# Mutating a minibinder against a Micropruina glucosyltransferase

The target is processive diacylglycerol beta-glucosyltransferase from Micropruina sp., possibly just one domain of it: MPELMAAADVLITKAGPGTISEGFISGLPIILYSRLPGQEEGNVLYVIGEGAGTWAPEPAMVVSVIQNWLKHPDRLSETTAASRSVARPLAARQIAQHLMKVVRGE

The starting binder has 83 residues: SAEERRLRAARRIVRRLRRARRRARTPELALFLRIAELVIRLLAEHPGSDPVVRVYYPSPDRPDMRIDITARDGELAFRVHRN

Co-folded model of the target and the binder:
């Protein structure tokens, strides 16, 4: 029996930086249901601002987000694409910045 | 039928999640278990929708633990994975 799980279509998580990074790397739309006060508010704002997820601090709100995506799969696709876009540009910019330093001999 | 089996499995899983939530030691675990319960009920009510919904729960005791919920024809599963 295969023990490998299929790729998830949605990530529901606390606003921890590790789990959010996994969400971007995996190209998943993210529902954030909890955050540590004073530490993780910026993480929530970043995910929302990129269009890669939403804040849903109550269980009924989590369900409503999923229901909306089931009714409007284009909205789910847009959120998924936004999540994928976050991971790729950061990696490319970091590589380009390094190569520019090498070329200039600095 | 496959639909009846899936609904019975969903009800069984929901009962287990409610029991676990009543025994939860932290508000974070209780919140997670309530979310999982409501997601299971939602997926059971929408046959033919086959998303795999991953509900990540970083426990203070087990920060790498993940829970996956799957709902497909003839199967409804709630699985705990450690990584």
């Amino acid at each position: 029996m295969p023990e490998l799980m299929a790729a998830a279509d949605v990530l529901i998580t606390k606003a921890g930086p590790g789990t959010i990074s996994e969400g971007f790397i995996s190209g998943l739309p993210i529902i954030l249901y909890s955050r540590l006060p004073g530490q993780e508010e910026g993480n929530v704002l970043y995910v929302i601002g990129e269009g890669a997820g939403t804040w849903a601090p109550e269980p009924a709100m989590v369900v409503s987000v999923i229901q909306n995506w089931l009714k409007h799969p284009d909205r789910l696709s847009e959120t998924t694409a936004a999540s994928r876009s976050v991971a790729r540009p950061l990696a490319a910019r970091q590589i380009a910045q390094h190569l520019m330093k090498v070329v200039r001999g600095e | 039928s496959a639909e009846e089996r899936r609904l019975r499995a969903a009800r069984r899983i929901v009962r287990r999640l409610r029991r676990a939530r009543r025994r939860a030691r932290t508000p974070e675990l209780a919140l997670f278990l309530r979310i999982a319960e409501l997601v299971i009920r939602l997926l059971a009510e929408h046959p033919g929708s086959d998303p795999v919904v991953r509900v990540y729960y970083p426990s203070p005791d087990r920060p790498d633990m993940r829970i996956d919920i799957t709902a497909r024809d003839g199967e409804l599963a709630f699985r705990v994975h450690r990584n």

The site combines a target strand, V10 to T13, with a largely hydrophobic patch around Y33, P59, V62, V63 and I66. The binder's first strand pairs with the target strand, while its second helix lays L31, R34, I35, L38 and L42 across the patch.

All structures and binding outcomes here are computed, and none is measured. Each step mutates the baseline, the best design so far.

## F32->Y/V53->Y/R66->E/R72->Q

Is this set affinity-enhancing, affinity-reducing or affinity-neutral? Strongly affinity-reducing, the prediction says.

In the baseline, V53 rests against the target's I12, F32 grazes its Y33, and neither arginine has a lasting contact. The variant has no reliable docked position. Tyrosine at 53 may crowd the strand pairing, but any of the mutations could contribute.

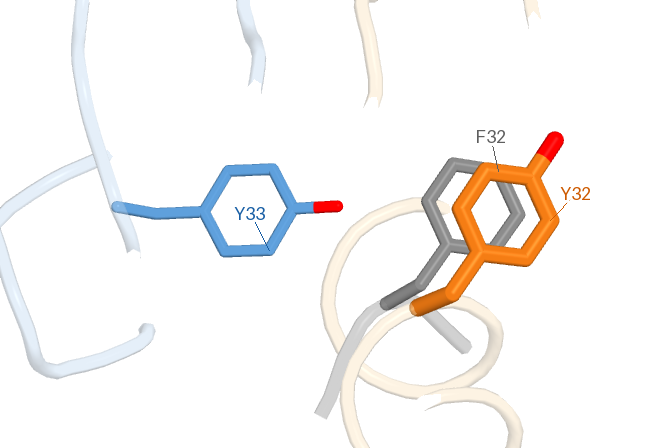
F32->Y near the target's Y33, with the variant laid onto the earlier pose, the old side chain gray, the new one orange and the target blue. In every panel, a dashed line is a polar contact in that particular model; the text goes by what most predictions agree on, which may be fewer bonds.

## L31->W/I35->Y/L42->A/Y57->Q

Do these mutations preserve, improve or reduce binding? Predicted binding is greatly reduced.

L31 and I35 normally share the target's Y33 and P59, L42 covers V63, I66 and Q67, and Y57 skims Y33. Enlarging one end of the helix face while trimming the other plausibly spoils the fit, and no convincing complex emerges.

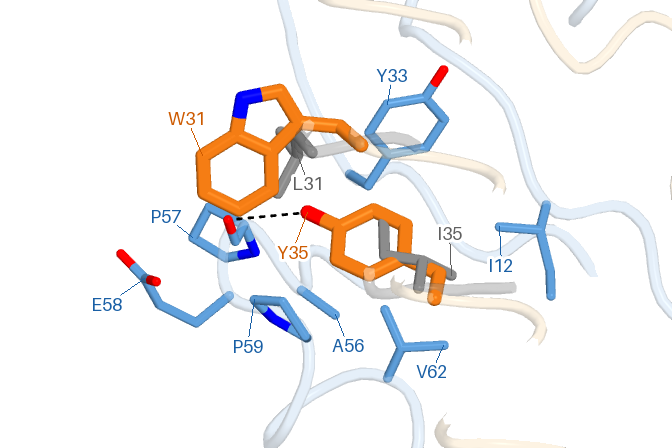
I35->Y and L31->W among target residues including I12, Y33, P59 and V62.

## R34->D/L42->N/V55->F/D68->N

Would this combination make the binder better? Probably not; it looks worse in the model.

The short D34 hardly reaches the target's P59, where arginine packed, and polar N42 lets go of I66. F55 still meets I12, and N68 stays out of contact. The thinner helix packing may outweigh a new hydrogen bond from the binder's R54 to the target's L4 backbone.

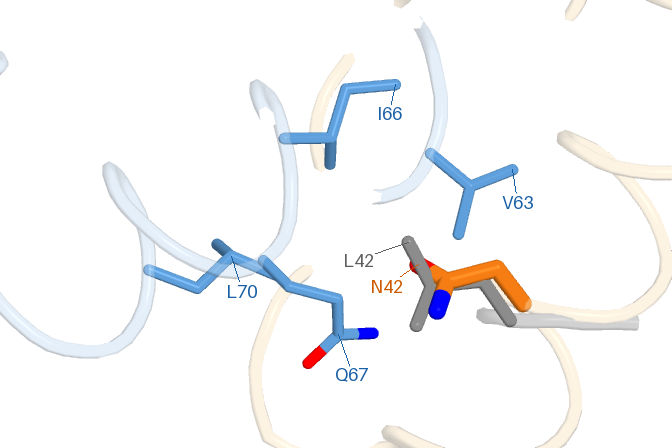
L42->N beside the target's V63, I66, Q67 and L70.

## I35->V

Does this give a better or a worse binder? A far worse one, by prediction.

I35 sits among the target's Y33, P59 and V62. Valine is only one carbon smaller, yet the binder no longer finds a dependable pose. That carbon probably helps fill a snug hydrophobic hollow.

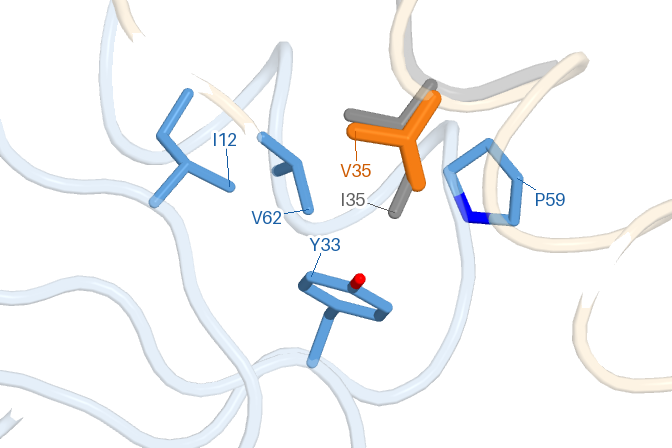
I35->V with the target's I12, Y33, P59 and V62.

## R66->V

How should we classify this mutation's effect on affinity? It is predicted to be affinity-reducing.

Position 66, on the binder's second strand, has no persistent target contact as arginine or valine. The binder's H46 even gains packing against the target's L70, so the contacts leave the decline unexplained.

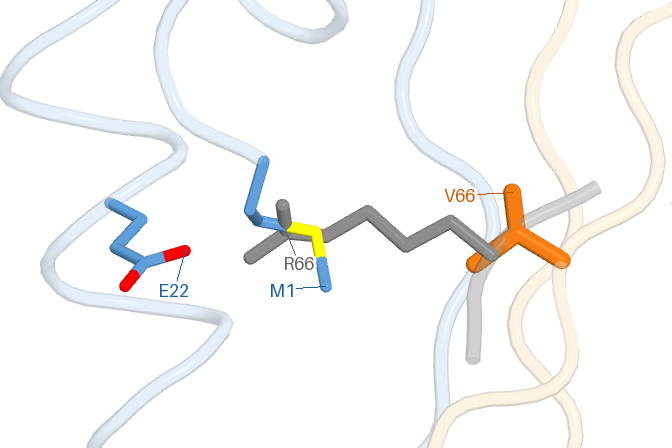
R66->V with the target's M1 and E22.

## R54->L/V55->I

Is binding preserved, improved or reduced by this pair? Greatly improved, as computed.

Previously, R54 made backbone hydrogen bonds to the target's V10 and I12, and V55 leaned on I12. Now L54 packs against I12, while I55 meets L11 and bonds to the I12 backbone. The binder's H46 also reaches L70.

Trading a charge for more hydrocarbon probably suits this greasy strand, though the mutations share the credit. Both carry forward into the new baseline.

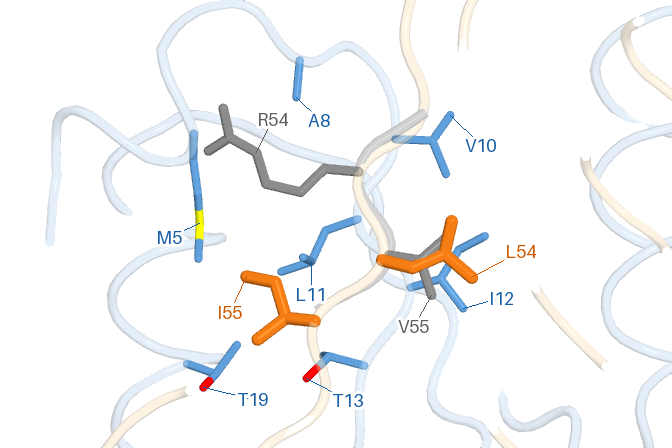
R54->L and V55->I along the target's V10 to T13, with M5, A8 and T19.

## I35->L

Would leucine here make a better binder? Probably not; its predicted binding looks much worse.

L35 touches the target's Y33, P59 and V62, just as isoleucine does, but the pose shifts. Valine keeps isoleucine's branch point and leucine keeps its size, and both fare badly, suggesting that this spot needs both features.

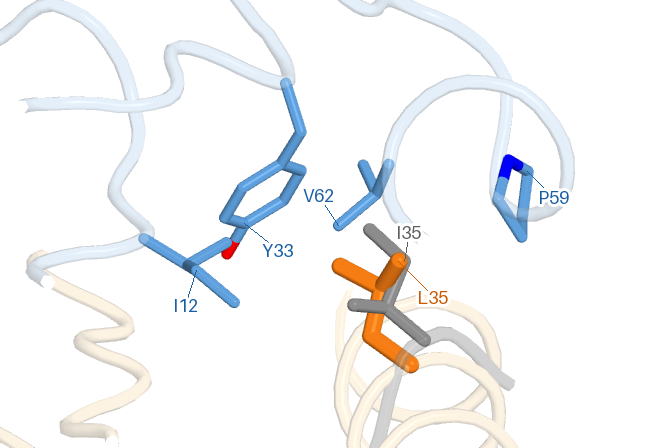
I35->L with the target's I12, Y33, P59 and V62.

## R66->T

Is the binder better or worse with threonine here? Better, the model says.

R66 only brushes the target's L4, and T66 has no regular partner, although the binder's L42 adds contact with L70. Threonine suits strands, but so does valine, which did worse on the earlier baseline, so the cause is unclear. T66 joins the baseline.

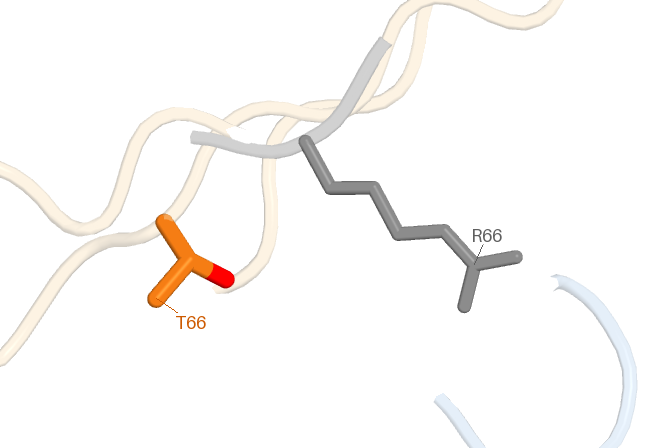
R66->T, with the old binder laid onto the new pose and no target residue close enough to draw.

## L31->F/L54->F/P58->M/D68->E

Do these mutations enhance affinity, reduce it or leave it alone? They sharply reduce predicted affinity.

In the current baseline's model, L54 lies against the target's L4, M5, A8 and L11, with backbone bonds to V10 and I12. F54 keeps those bonds but trades L11 for M1. F31 adds P57 and E58 to leucine's partners, while positions 58 and 68 remain marginal. The rings may fit poorly despite their reach, but neither is tested alone.

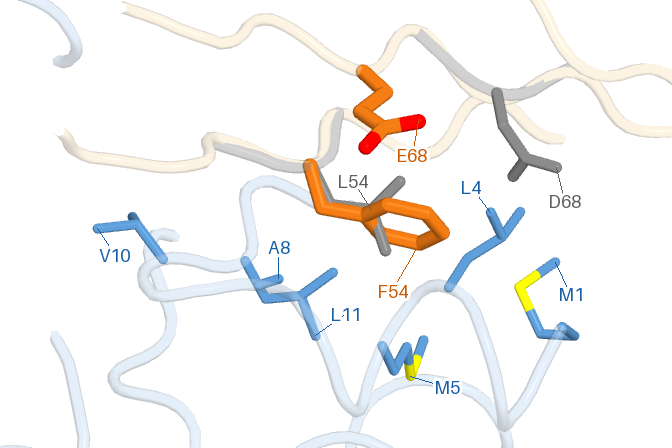
L54->F and D68->E with the target's M1, L4, M5, A8, V10 and L11.

## L42->Y/I55->Y

Does binding hold, rise or fall with these tyrosines? It falls steeply in the prediction.

L42 had covered the target's V63, I66, Q67 and L70, and I55 had rested on I12. The variant cannot be placed with confidence. Large rings with polar tips may not fit where compact aliphatic side chains did.

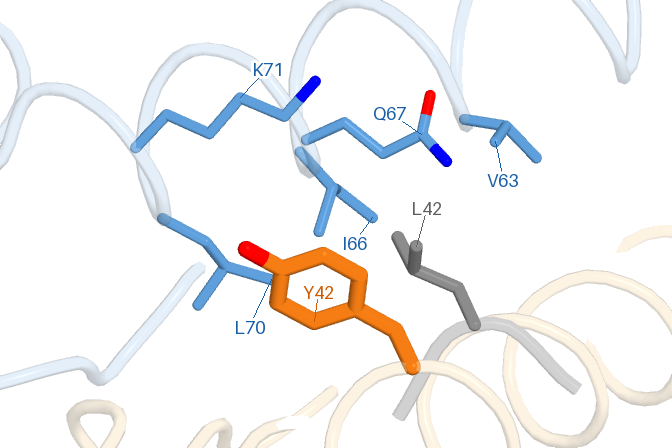
L42->Y beside the target's V63, I66, Q67, L70 and K71.

## D50->N/I55->Q

Would these amides improve the binder? Probably not; it is predicted to be worse.

N50 makes glancing contact with the target's L70, where aspartate had no steady partner. Q55 still lies on I12, but a polar amide is a poorer match for that hydrocarbon than isoleucine, making it the likelier cause.

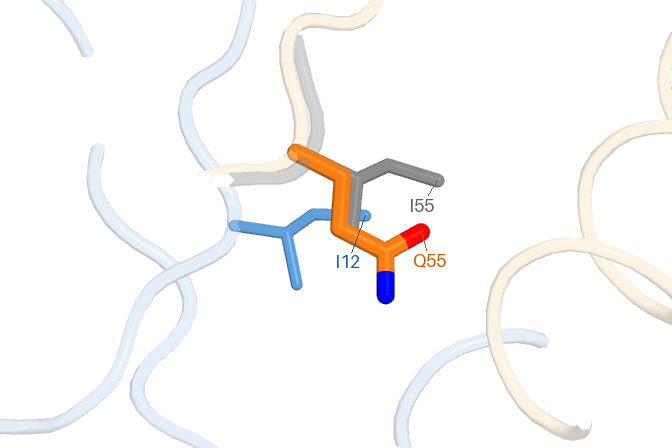
I55->Q against the target's I12.

## R41->Q/V52->P/Y56->F/F78->M

Do we get a better or a worse binder from this set? A worse one, according to the calculation.

V52 bonded to the backbone of the target's D9 and V10. Proline, which lacks a backbone NH, loses those bonds along with packing on A7 and A8. F56 touches I12 but gives up tyrosine's backbone bond there and its contacts with M1, T13 and T19. Positions 41 and 78 stay off the interface, so a loosened strand pairing seems the best explanation.

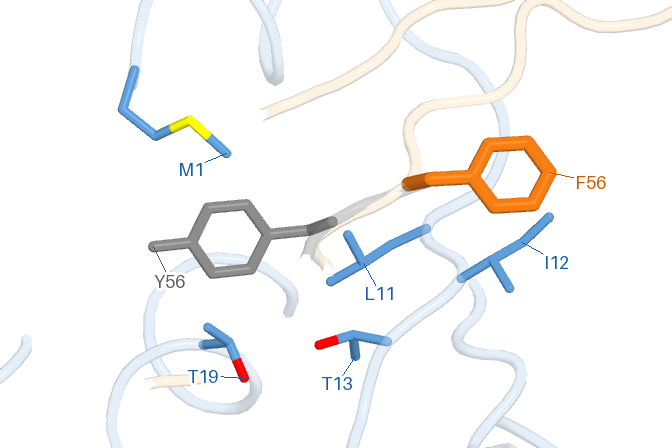
Y56->F with the target's M1, L11, I12, T13 and T19.

## E28->D/P51->I/V52->R/H81->Y

Which way does this set move affinity, if at all? It is predicted to be affinity-enhancing.

Positions 28 and 81 had no stable partners. Now D28 forms a salt bridge with the target's K14, and Y81 packs against L4. I51 adds V10 to proline's contacts with D9 and L70, and R52 retains valine's packing and backbone bonds. Elsewhere, the binder's T66 gains M1, while H46 loses L70 and L54 loses L11.

The additions around the rim may explain the gain, though none is isolated. All four mutations enter the baseline.

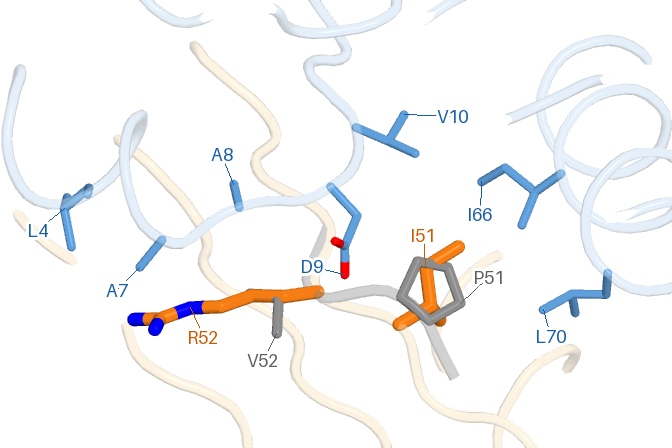
V52->R and P51->I with the target's L4, A7 to V10, I66 and L70.

## L42->P

Is binding preserved, improved or reduced by this proline? Preserved, in the model.

P42 keeps the target's V63 and Q67 but drops I66, and the binder's I35, L38 and V39 also lose some packing. Its L43 and H46 pick up L70, perhaps compensating. Proline usually disturbs helices, so this tolerance suggests that L42 is dispensable here. The baseline stays.

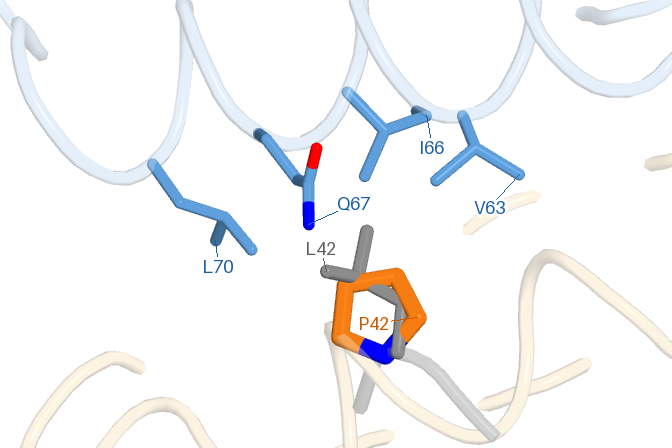
L42->P beside the target's V63, I66, Q67 and L70.

## N83->A

Would this make the binder better? Probably not; predicted binding looks unchanged.

The binder's terminal asparagine only grazes the target's M1, and alanine makes no lasting contact. There is apparently little to lose, and the baseline keeps N83.

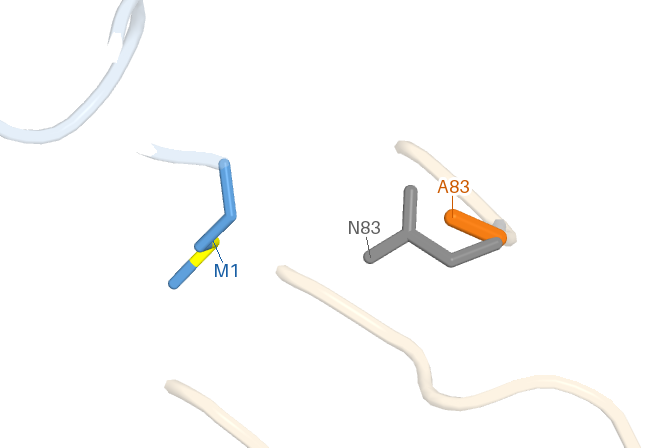
N83->A near the target's M1.

## D28->N/L38->F/R52->K/Y57->F

Is the result a better or a worse binder? Neither; it stays comparable in the prediction.

Neutral N28 gives up the salt bridge to the target's K14, while F38 adds A60 to leucine's contacts with P59 and V63. K52 reproduces arginine's interactions, and F57 skims Y33 as tyrosine did. The effects may be small or may cancel, and the baseline is unchanged.

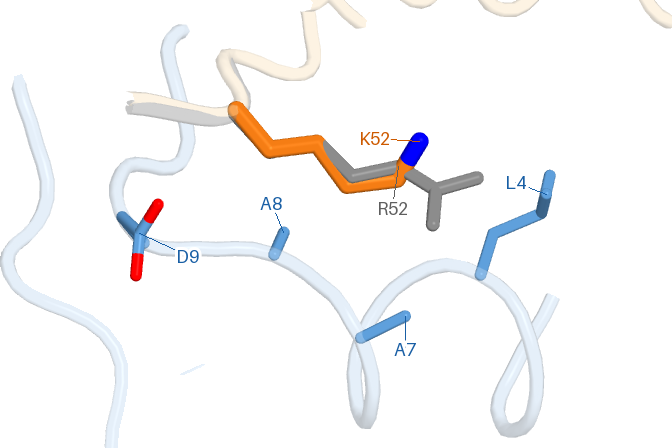
R52->K with the target's L4, A7, A8 and D9.

## V53->P/I55->T

Is this pair affinity-enhancing, affinity-reducing or affinity-neutral? Affinity-reducing, as modelled.

V53 packed against the target's I12, which P53 scarcely touches, and the binder's neighboring R52 loses its backbone bond to V10. T55 still meets I12, but with a smaller, more polar side chain. Both mutations plausibly weaken the strand's hold.

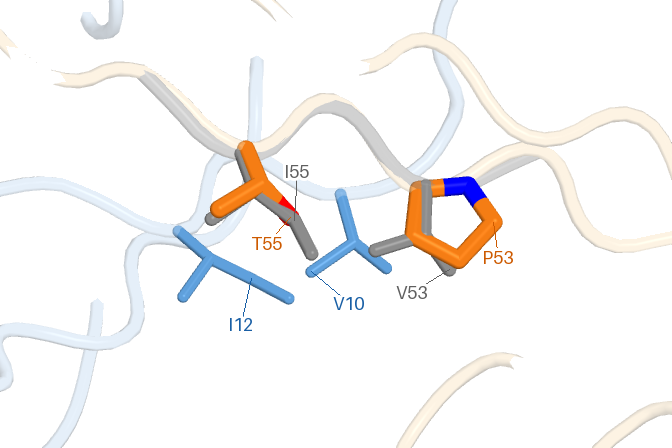
V53->P and I55->T with the target's V10 and I12.

## What this target wants from a binder

The best design carries E28->D/P51->I/V52->R/R54->L/V55->I/R66->T/H81->Y. It has a confidently modelled interface and is predicted to bind far better than the start.

Its sequence is: SAEERRLRAARRIVRRLRRARRRARTPDLALFLRIAELVIRLLAEHPGSDIRVLIYYPSPDRPDMTIDITARDGELAFRVYRN

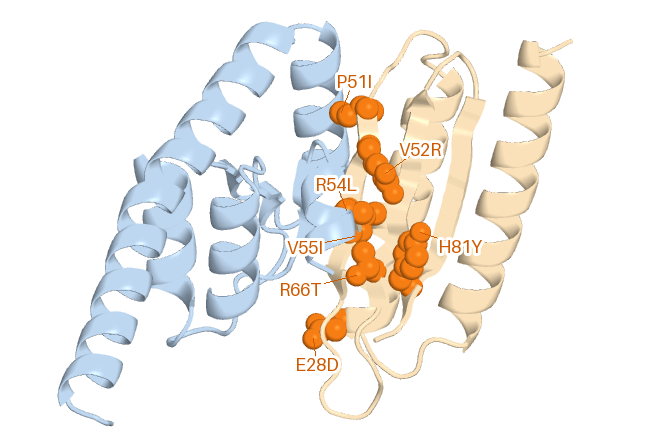
The final complex, with the target pale blue, the binder pale orange and side chains that differ from the start as orange spheres.

The predictions favor an intact strand pairing, with binder positions 52, 54 and 56 bonded to the target's backbone at D9, V10 and I12. They favor aliphatic side chains along that strand: leucine at 54 toward the target's L4, M5 and A8, and valine at 53 and isoleucine at 55 against I12. Tyrosine at 56 reaches M1, T13 and T19, while 52 accepts arginine or lysine. Proline at 52 or 53, rings at 53 to 55, and polar residues at 55 look best avoided, although all were tried alongside other mutations.

On the helix, the clearest preference is isoleucine at 35, nestled among the target's I12, Y33, P59 and V62, where even valine or leucine carries a large predicted cost. L31 and L38 extend that hydrophobic face. Position 38 appears to accept phenylalanine, and 42 tolerates proline.

At the rim, the predictions favor D28 near the target's K14, I51 by V10 and Y81 on L4 as part of a group, though the salt bridge may be optional. They also favor threonine at 66, for reasons the contacts do not settle.